# Nanobody edits against an RraB-like protein from Acinetobacter junii

The target is the regulator of ribonuclease activity B domain-containing protein from Acinetobacter junii, and the sequence shown may be one domain of it. In E. coli, the protein of this name inhibits the ribonuclease RNase E.

Target sequence: MGGLPSNRAVVENLLHHGDRLEIARPVCHWLFFQNETDLAECVHKTQALGFEVVQIDQLDDEHMKFSLQISRIDHVDQYSIDRCTLELLELCKLYNAEYDGWETEVVID

The site combines three surfaces. Strands present Trp30, Phe32 and Leu59; a helix offers Ala9, Val10, Asn13, Leu14 and His17; and the loop from Gly2 to Pro5 lies at one edge. Acidic residues are plentiful: Asp57, Asp60, Asp61, Glu98, Asp100 and Glu103.

The binder is a nanobody, which meets its target mainly through three loops, CDR1 to CDR3. Both chains are numbered sequentially, not by an antibody scheme.

Starting binder: QVQLQESGGGLVQAGGSLRLSCAVSGIDISHRRAYWYRQAPGKQRELVAIIRRSGGTLYADSAKGRFTISRDNTKNTVYLQMDNLKPEDTAVYYCNASDYGVSYWGQGTQVTVSS

In silico complex, binder last:
Amino acid sequence: MGGLPSNRAVVENLLHHGDRLEIARPVCHWLFFQNETDLAECVHKTQALGFEVVQIDQLDDEHMKFSLQISRIDHVDQYSIDRCTLELLELCKLYNAEYDGWETEVVID
Amino acid sequence: QVQLQESGGGLVQAGGSLRLSCAVSGIDISHRRAYWYRQAPGKQRELVAIIRRSGGTLYADSAKGRFTISRDNTKNTVYLQMDNLKPEDTAVYYCNASDYGVSYWGQGTQVTVSS
């Protein structure tokens, strides 16, 4: 998980762009897996948590064979996003996945 | 403010090469994630390549060692070198970059590969 910005830094950047963090919006997350079995099991768990699968790609890499992009409508205030990312980090530990962060678009007014 | 501008697309014969550029202004692309996506007519947009904050690169299987993403921090530009192009690579190619969780898209550049 090296090199990821903190949730605080992302939240502060959204505020800087005029986002008041009041509106839930689609929040996308990237997960990387070494094998298809761990991917499939993690997909099931994320769907049970209310995430939708946006995209699964097979990668040309020796270690990370698959990428998973998921999305869910979430609030992105510090508390909300910390809870969300903590849940996903726990799943990544369980399925030997790498969590590569979250992204969203700025929502104004 | 933040702008991504793709260039370098065009018409090319199968087996040829193109180098796409994504010039970034408004943010420093150093140590930020960037992506290349593509979208063919009638298909969903698909990931092509990722360059991670660390500089590590990942590619979609469809690129099969033919494409290389890179970043030139002095020019604030992300590249996609595309070699051994095939007709199925025909698409609009989009650059995407993340600035502390905020996602920005370019307008795209057309790549057309004739058989």

Structures and outcomes here all come from computation, not measurement, and real binding may differ. The model finds no dependable placement for the starting binder, so its contacts are unknown. Each variant is compared with the current lead, the best design so far.

## Y35R, R52S and G101R

This variant edits one residue in each loop: Tyr35 in CDR1, Arg52 in CDR2 and Gly101 in CDR3. None has a known contact in the starting binder. Together, the edits likely make a looser binder than the current lead, which stays as it was. The variant has no dependable placement either, so the contacts cannot explain the drop or divide it among the three.

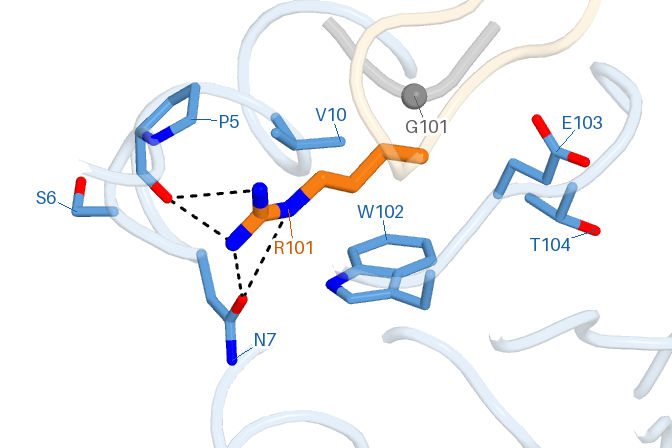
Close-up of G101R, with the old side chain in gray, the new one in orange and target residues Pro5, Ser6, Asn7, Val10, Trp102, Glu103 and Thr104 in blue. These views use one predicted model apiece and draw its polar contacts as dashes; the discussion ignores those that don't recur across predictions.

## T57L

Thr57 sits in CDR2, again with no known contact. The predicted binding change for T57L is an increase, and the variant becomes the current lead. The model now settles on a placement, yet Leu57 only grazes the target's Asp61. Leucine is the greasier side chain, but so slight a contact doesn't explain the gain.

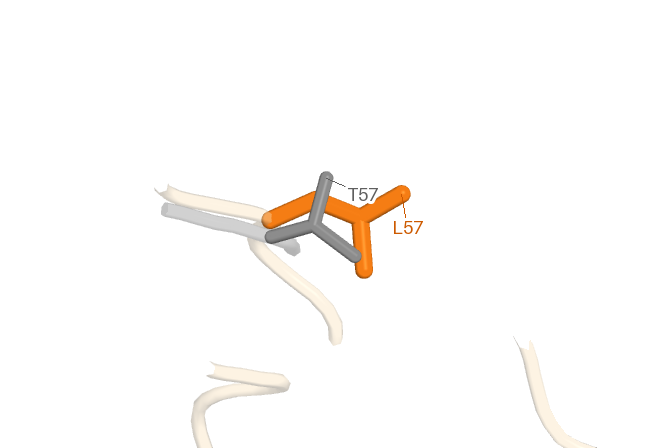
Close-up of T57L, where no target residue is close enough to be drawn.

## Y59F

Tyr59, in CDR2, pairs backbone to backbone with the target's Asp60. Here Y59F lowers predicted binding, and the lead is unchanged. The backbone pairing survives, but the binder's Leu47 no longer packs against Asp57. Phenylalanine differs from tyrosine only in lacking the hydroxyl, so that polar group may matter, although no direct contact shows how.

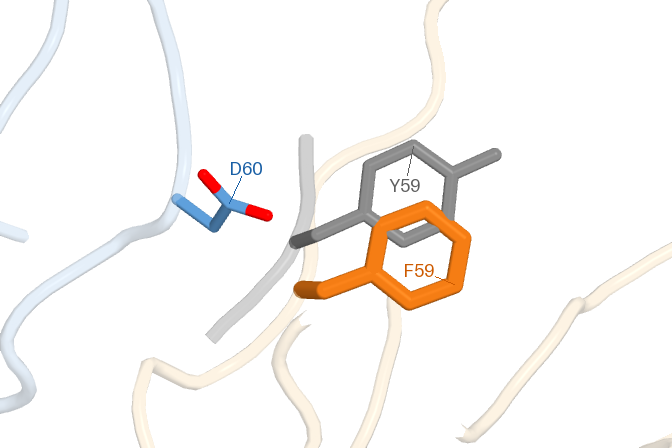
Close-up of Y59F with the target's Asp60.

## L58W

Leu58, in CDR2, packs against the target's Phe32, Leu59 and Asp61. What L58W does to predicted binding is weaken it, by a wide margin, so the lead stays. The dependable placement disappears. Tryptophan is much larger than leucine and is probably too big for this spot.

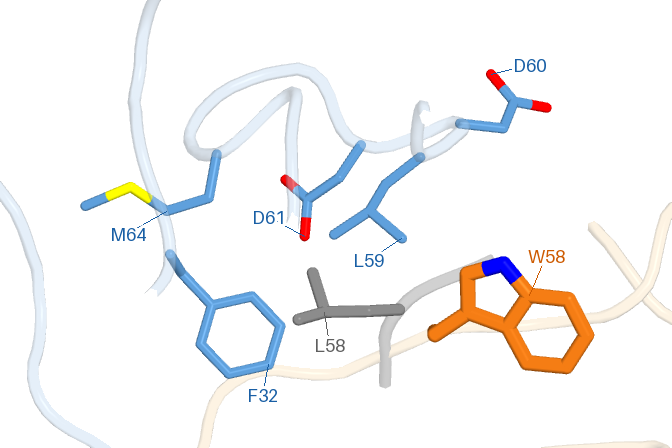
Close-up of L58W with the target's Phe32, Leu59, Asp60, Asp61 and Met64.

## G101R

Gly101, in CDR3, pairs backbone to backbone with the target's Thr104. This variant tests the arginine alone. The call on G101R is much worse predicted binding, and the lead keeps its glycine. No dependable placement remains. Glycine has no side chain, so the likely problem is the bulk that arginine adds.

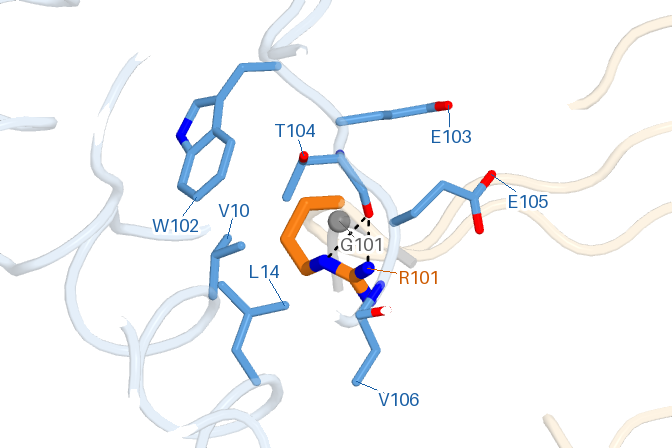
Close-up of G101R with the target's Val10, Leu14, Trp102, Glu103, Thr104, Glu105 and Val106.

## R33H and R52K

Arg33, in CDR1, forms salt bridges with the target's Asp100 and Glu103, and its side chain also hydrogen-bonds to the backbone of Asp100. Arg52, in CDR2, forms salt bridges with Glu98 and Asp100. Scoring R33H with R52K suggests far poorer binding to the target, and neither edit is kept. The placement is lost. Lysine keeps its positive charge while histidine is often neutral, so R33H is the likelier culprit, but this variant cannot separate them.

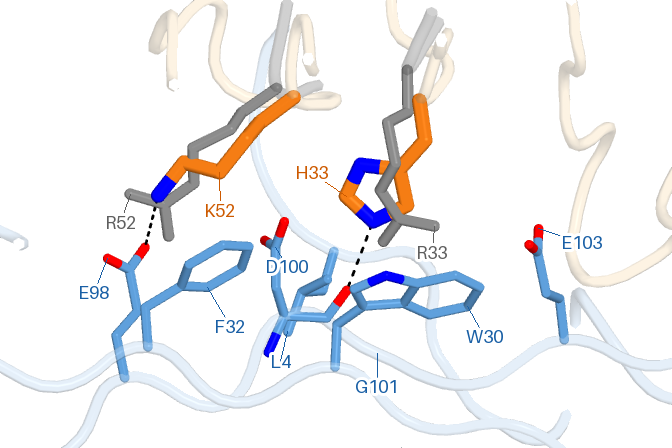
Close-up of R33H and R52K with the target's Leu4, Trp30, Phe32, Glu98, Asp100, Gly101 and Glu103.

## R52L and Y59L

In the lead, Arg52 still bridges Glu98 and Asp100, and Tyr59 still pairs with the backbone of Asp60. Relative to that lead, R52L with Y59L likely makes a far looser binder, and the lead stands. No dependable placement survives. Leucine cannot supply the positive charge that faces two acids, a plausible cause, though Y59L may contribute.

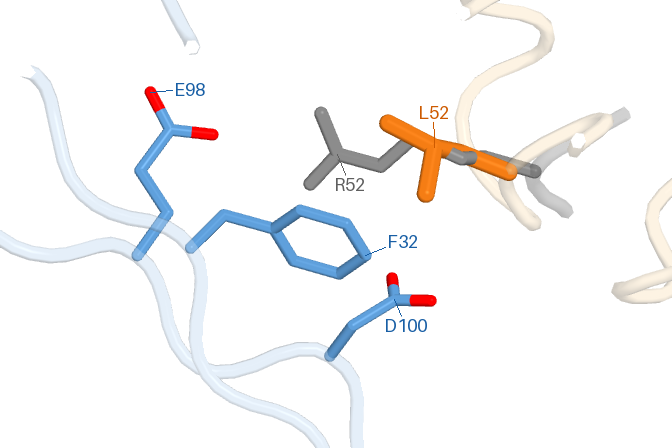
Close-up of R52L with the target's Phe32, Glu98 and Asp100.

## R33I, R53V and G101M

Arg33 holds Asp100 and Glu103, and Gly101 pairs with Thr104. Arg53, in CDR2, packs against the target's Gly3, Leu4 and Pro5, and its side chain hydrogen-bonds to the backbone of Gly3. The predicted binding change for the three edits is a large decrease, so none is carried forward. The placement is gone. Losing the charge at position 33 probably hurts beside two acids, but the edits cannot be told apart.

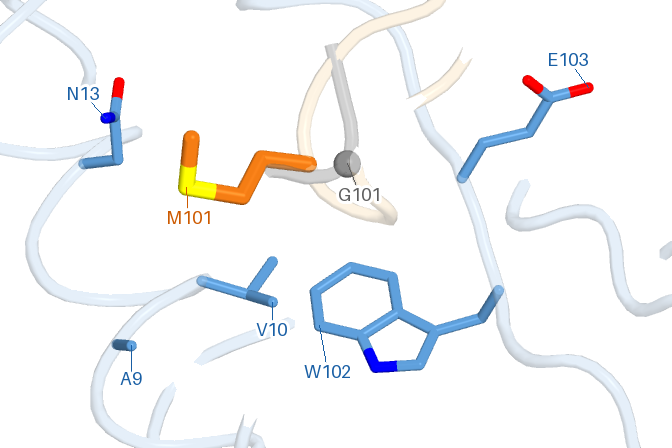
Close-up of G101M with the target's Ala9, Val10, Asn13, Trp102 and Glu103.

## I50F

Ile50, in CDR2, packs against the target's Trp30 and Phe32. Here I50F keeps predicted binding about steady, and the lead retains isoleucine. Phe50 touches Phe32 but not Trp30, while the binder's Tyr100 gains packing on Val10. Both side chains are large and hydrophobic, which probably explains the small effect.

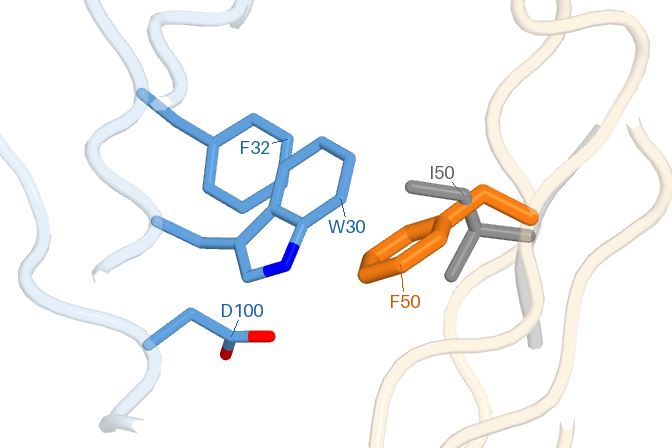
Close-up of I50F with the target's Trp30, Phe32 and Asp100.

## Y35M and G101Q

Tyr35 packs against the target's Trp30 and hydrogen-bonds to Glu103; Gly101 pairs with Thr104 through its backbone. What Y35M and G101Q do together to predicted binding is weaken it, and the lead is unchanged. The model finds no dependable placement. Methionine lacks tyrosine's hydroxyl and glutamine adds bulk at a glycine, so either could be responsible.

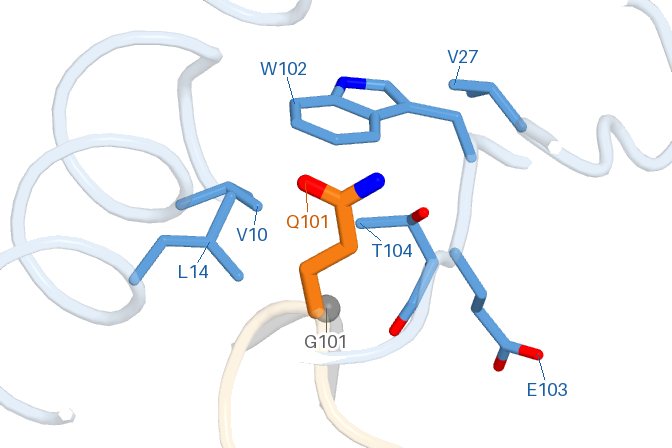
Close-up of G101Q, laid onto the earlier design's pose, with the target's Val10, Leu14, Val27, Trp102, Glu103 and Thr104.

## R52K and V102I

Arg52 bridges Glu98 and Asp100, while Val102, in CDR3, packs against the target's Val106. The call on R52K with V102I is better predicted binding, and both edits enter the new lead. Lys52 keeps the salt bridge with Glu98 and packs on Phe32, Glu98 and Asp100. Ile102 reaches Leu14 and His17 as well as Val106. Arg53 gains a backbone hydrogen bond to Asp100, while Tyr104 loses one to His17. The larger isoleucine probably covers more greasy surface, but the edits' shares are unknown.

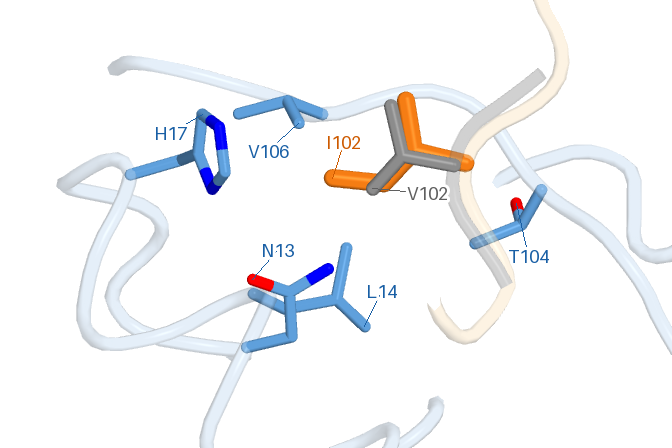
Close-up of V102I with the target's Asn13, Leu14, His17, Thr104 and Val106.

## K52S

Lys52 now forms the salt bridge with Glu98 and packs on Phe32, Glu98 and Asp100. Scoring K52S suggests far poorer binding to the target, and the lead keeps its lysine. The placement disappears. Serine is short and uncharged, so it likely cannot replace lysine among these acids.

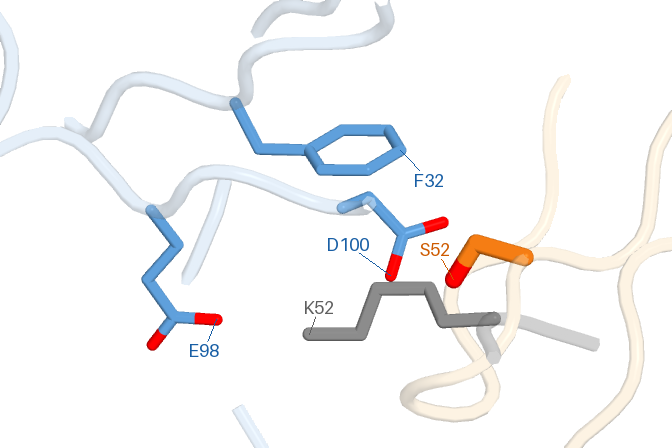
Close-up of K52S with the target's Phe32, Glu98 and Asp100.

## H31Y, I50M and Y100R

His31, in CDR1, has no steady contact, and Ile50 packs on Trp30. Tyr100, in CDR3, packs against the target's Pro5, Ala9 and Asn13, with a backbone hydrogen bond to Asn13. Relative to the lead, the three edits likely make a far looser binder, and none is kept. No dependable placement remains. Swapping an aromatic ring for a charged chain beside Pro5 and Ala9 is a plausible cause, but not an isolated one.

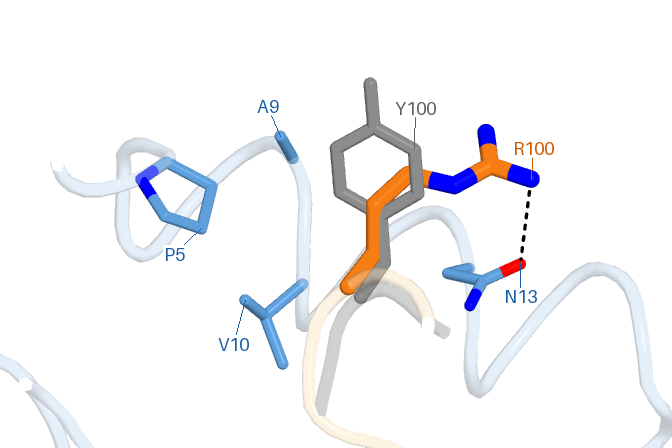
Close-up of Y100R with the target's Pro5, Ala9, Val10 and Asn13.

## S54Y and L57F

Ser54, in CDR2, hydrogen-bonds to Glu98 through its side chain and to Asp100 through its backbone; Leu57 grazes Asp61. The predicted binding change for S54Y with L57F is a large decrease, so the lead stays. Tyr54 contacts Gly3 instead, and Phe57 still only grazes Asp61. Leu47 loses its hold on Trp30 and Asp57, outweighing a few new contacts elsewhere. Tyrosine's bulk at position 54 may force the shift.

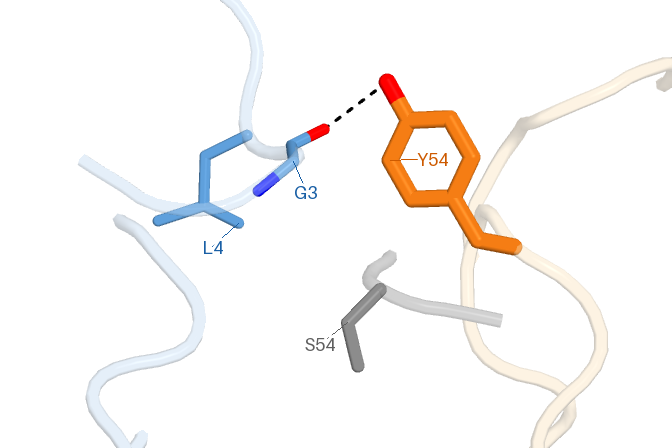
Close-up of S54Y, with the old binder laid onto the new pose, and the target's Gly3 and Leu4.

## I29V, G56Y and S98R

Ile29, in CDR1, and Gly56, in CDR2, have no steady contact; Ser98, in CDR3, only brushes Glu103. Here the three edits raise predicted binding, and all join the new lead. Tyr56 packs on and hydrogen-bonds to the target's Asp61, and Arg98 forms a salt bridge with Glu103. Val29 still touches nothing steadily. Arg33 gives up its own bridge to Glu103, while Lys52 gains one to Asp100. Arginine's charge suits Glu103, but the gain belongs to the group.

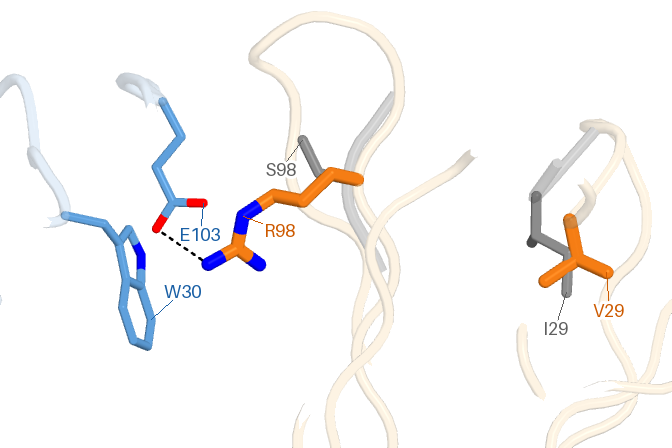
Close-up of S98R and I29V with the target's Trp30 and Glu103.

## S54I

Ser54 now packs against the target's Gly2. What S54I does to predicted binding is weaken it, by a wide margin, and the lead keeps serine. Ile54 scarcely meets Gly3, and contacts slip elsewhere: Ile50 from Trp30, Arg53 from Pro5 and Tyr56 from Asp61. Isoleucine is bulkier and nonpolar, which likely disturbs the neighboring contacts.

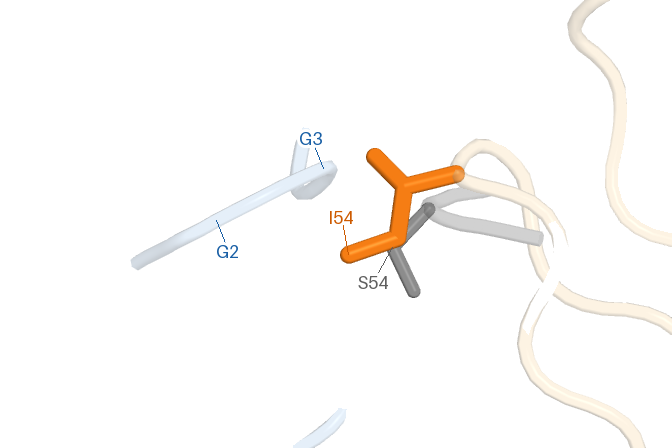
Close-up of S54I with the target's Gly2 and Gly3.

## R53D

Arg53 packs on Gly3 and Pro5, and its side chain hydrogen-bonds to the backbone of Gly3. The call on R53D is better predicted binding, and the variant becomes the lead. Asp53 packs on Gly3 and Leu4 but lies near Asp100, a like charge that should be unfavorable. Elsewhere, Tyr35 regains its hydrogen bond to Glu103, Leu47 packs on Trp30, and Arg98 hydrogen-bonds to the backbone of Asp100. These may compensate, but aspartate's own contacts don't explain the gain.

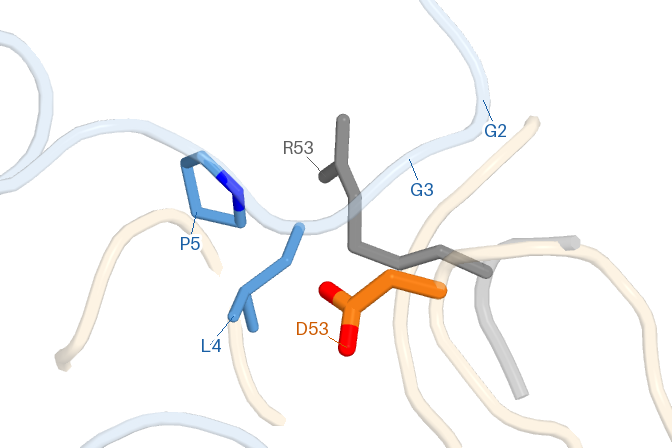
Close-up of R53D with the target's Gly2, Gly3, Leu4 and Pro5.

## The overall best design

The R53D variant is the overall best, and its predicted binding is far better than the starting binder's. It carries I29V, R52K, R53D, G56Y, T57L, S98R and V102I.

Final binder: QVQLQESGGGLVQAGGSLRLSCAVSGIDVSHRRAYWYRQAPGKQRELVAIIKDSGYLLYADSAKGRFTISRDNTKNTVYLQMDNLKPEDTAVYYCNARDYGISYWGQGTQVTVSS

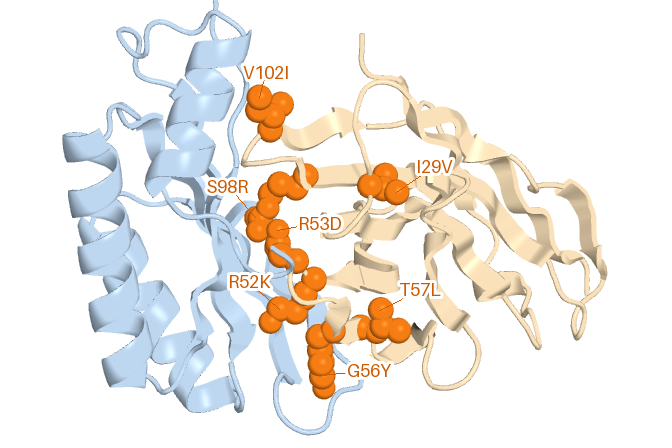
The whole final complex, with the target in pale blue, the binder in pale orange and the side chains that differ from the start as orange spheres.

## What this target wants from a binder

The predictions favor positive charge facing the acidic patch. Position 52 needs a long, positive side chain: lysine works in the final design, and serine alone costs a great deal. Arg33 bridges Asp100, and both variants that replace it fail, though always alongside other edits. Arg98 suits Glu103, but arrives in a group.

Around the strands, the predictions favor a fitted hydrophobic surface. Leu58 should stay, since tryptophan fails alone. Position 50 accepts isoleucine or phenylalanine. Tyr35 and Tyr59 are best kept; only Y59F is tested alone, and it costs binding. At the helix, Tyr100 and Ile102 supply the packing, though neither is tested in isolation. Tyr56 adds contact with Asp61, with the same caution.

Some positions need restraint. Gly101 should remain glycine: arginine fails alone, and methionine and glutamine fail in company. Position 54 should stay small, as isoleucine fails alone and tyrosine fails alongside L57F. Leu57 and Asp53 are each favored when changed alone, but their contacts don't say why, so neither supports a general rule. Above all, avoid removing positive charge at position 52 or adding bulk at positions 54, 58 and 101.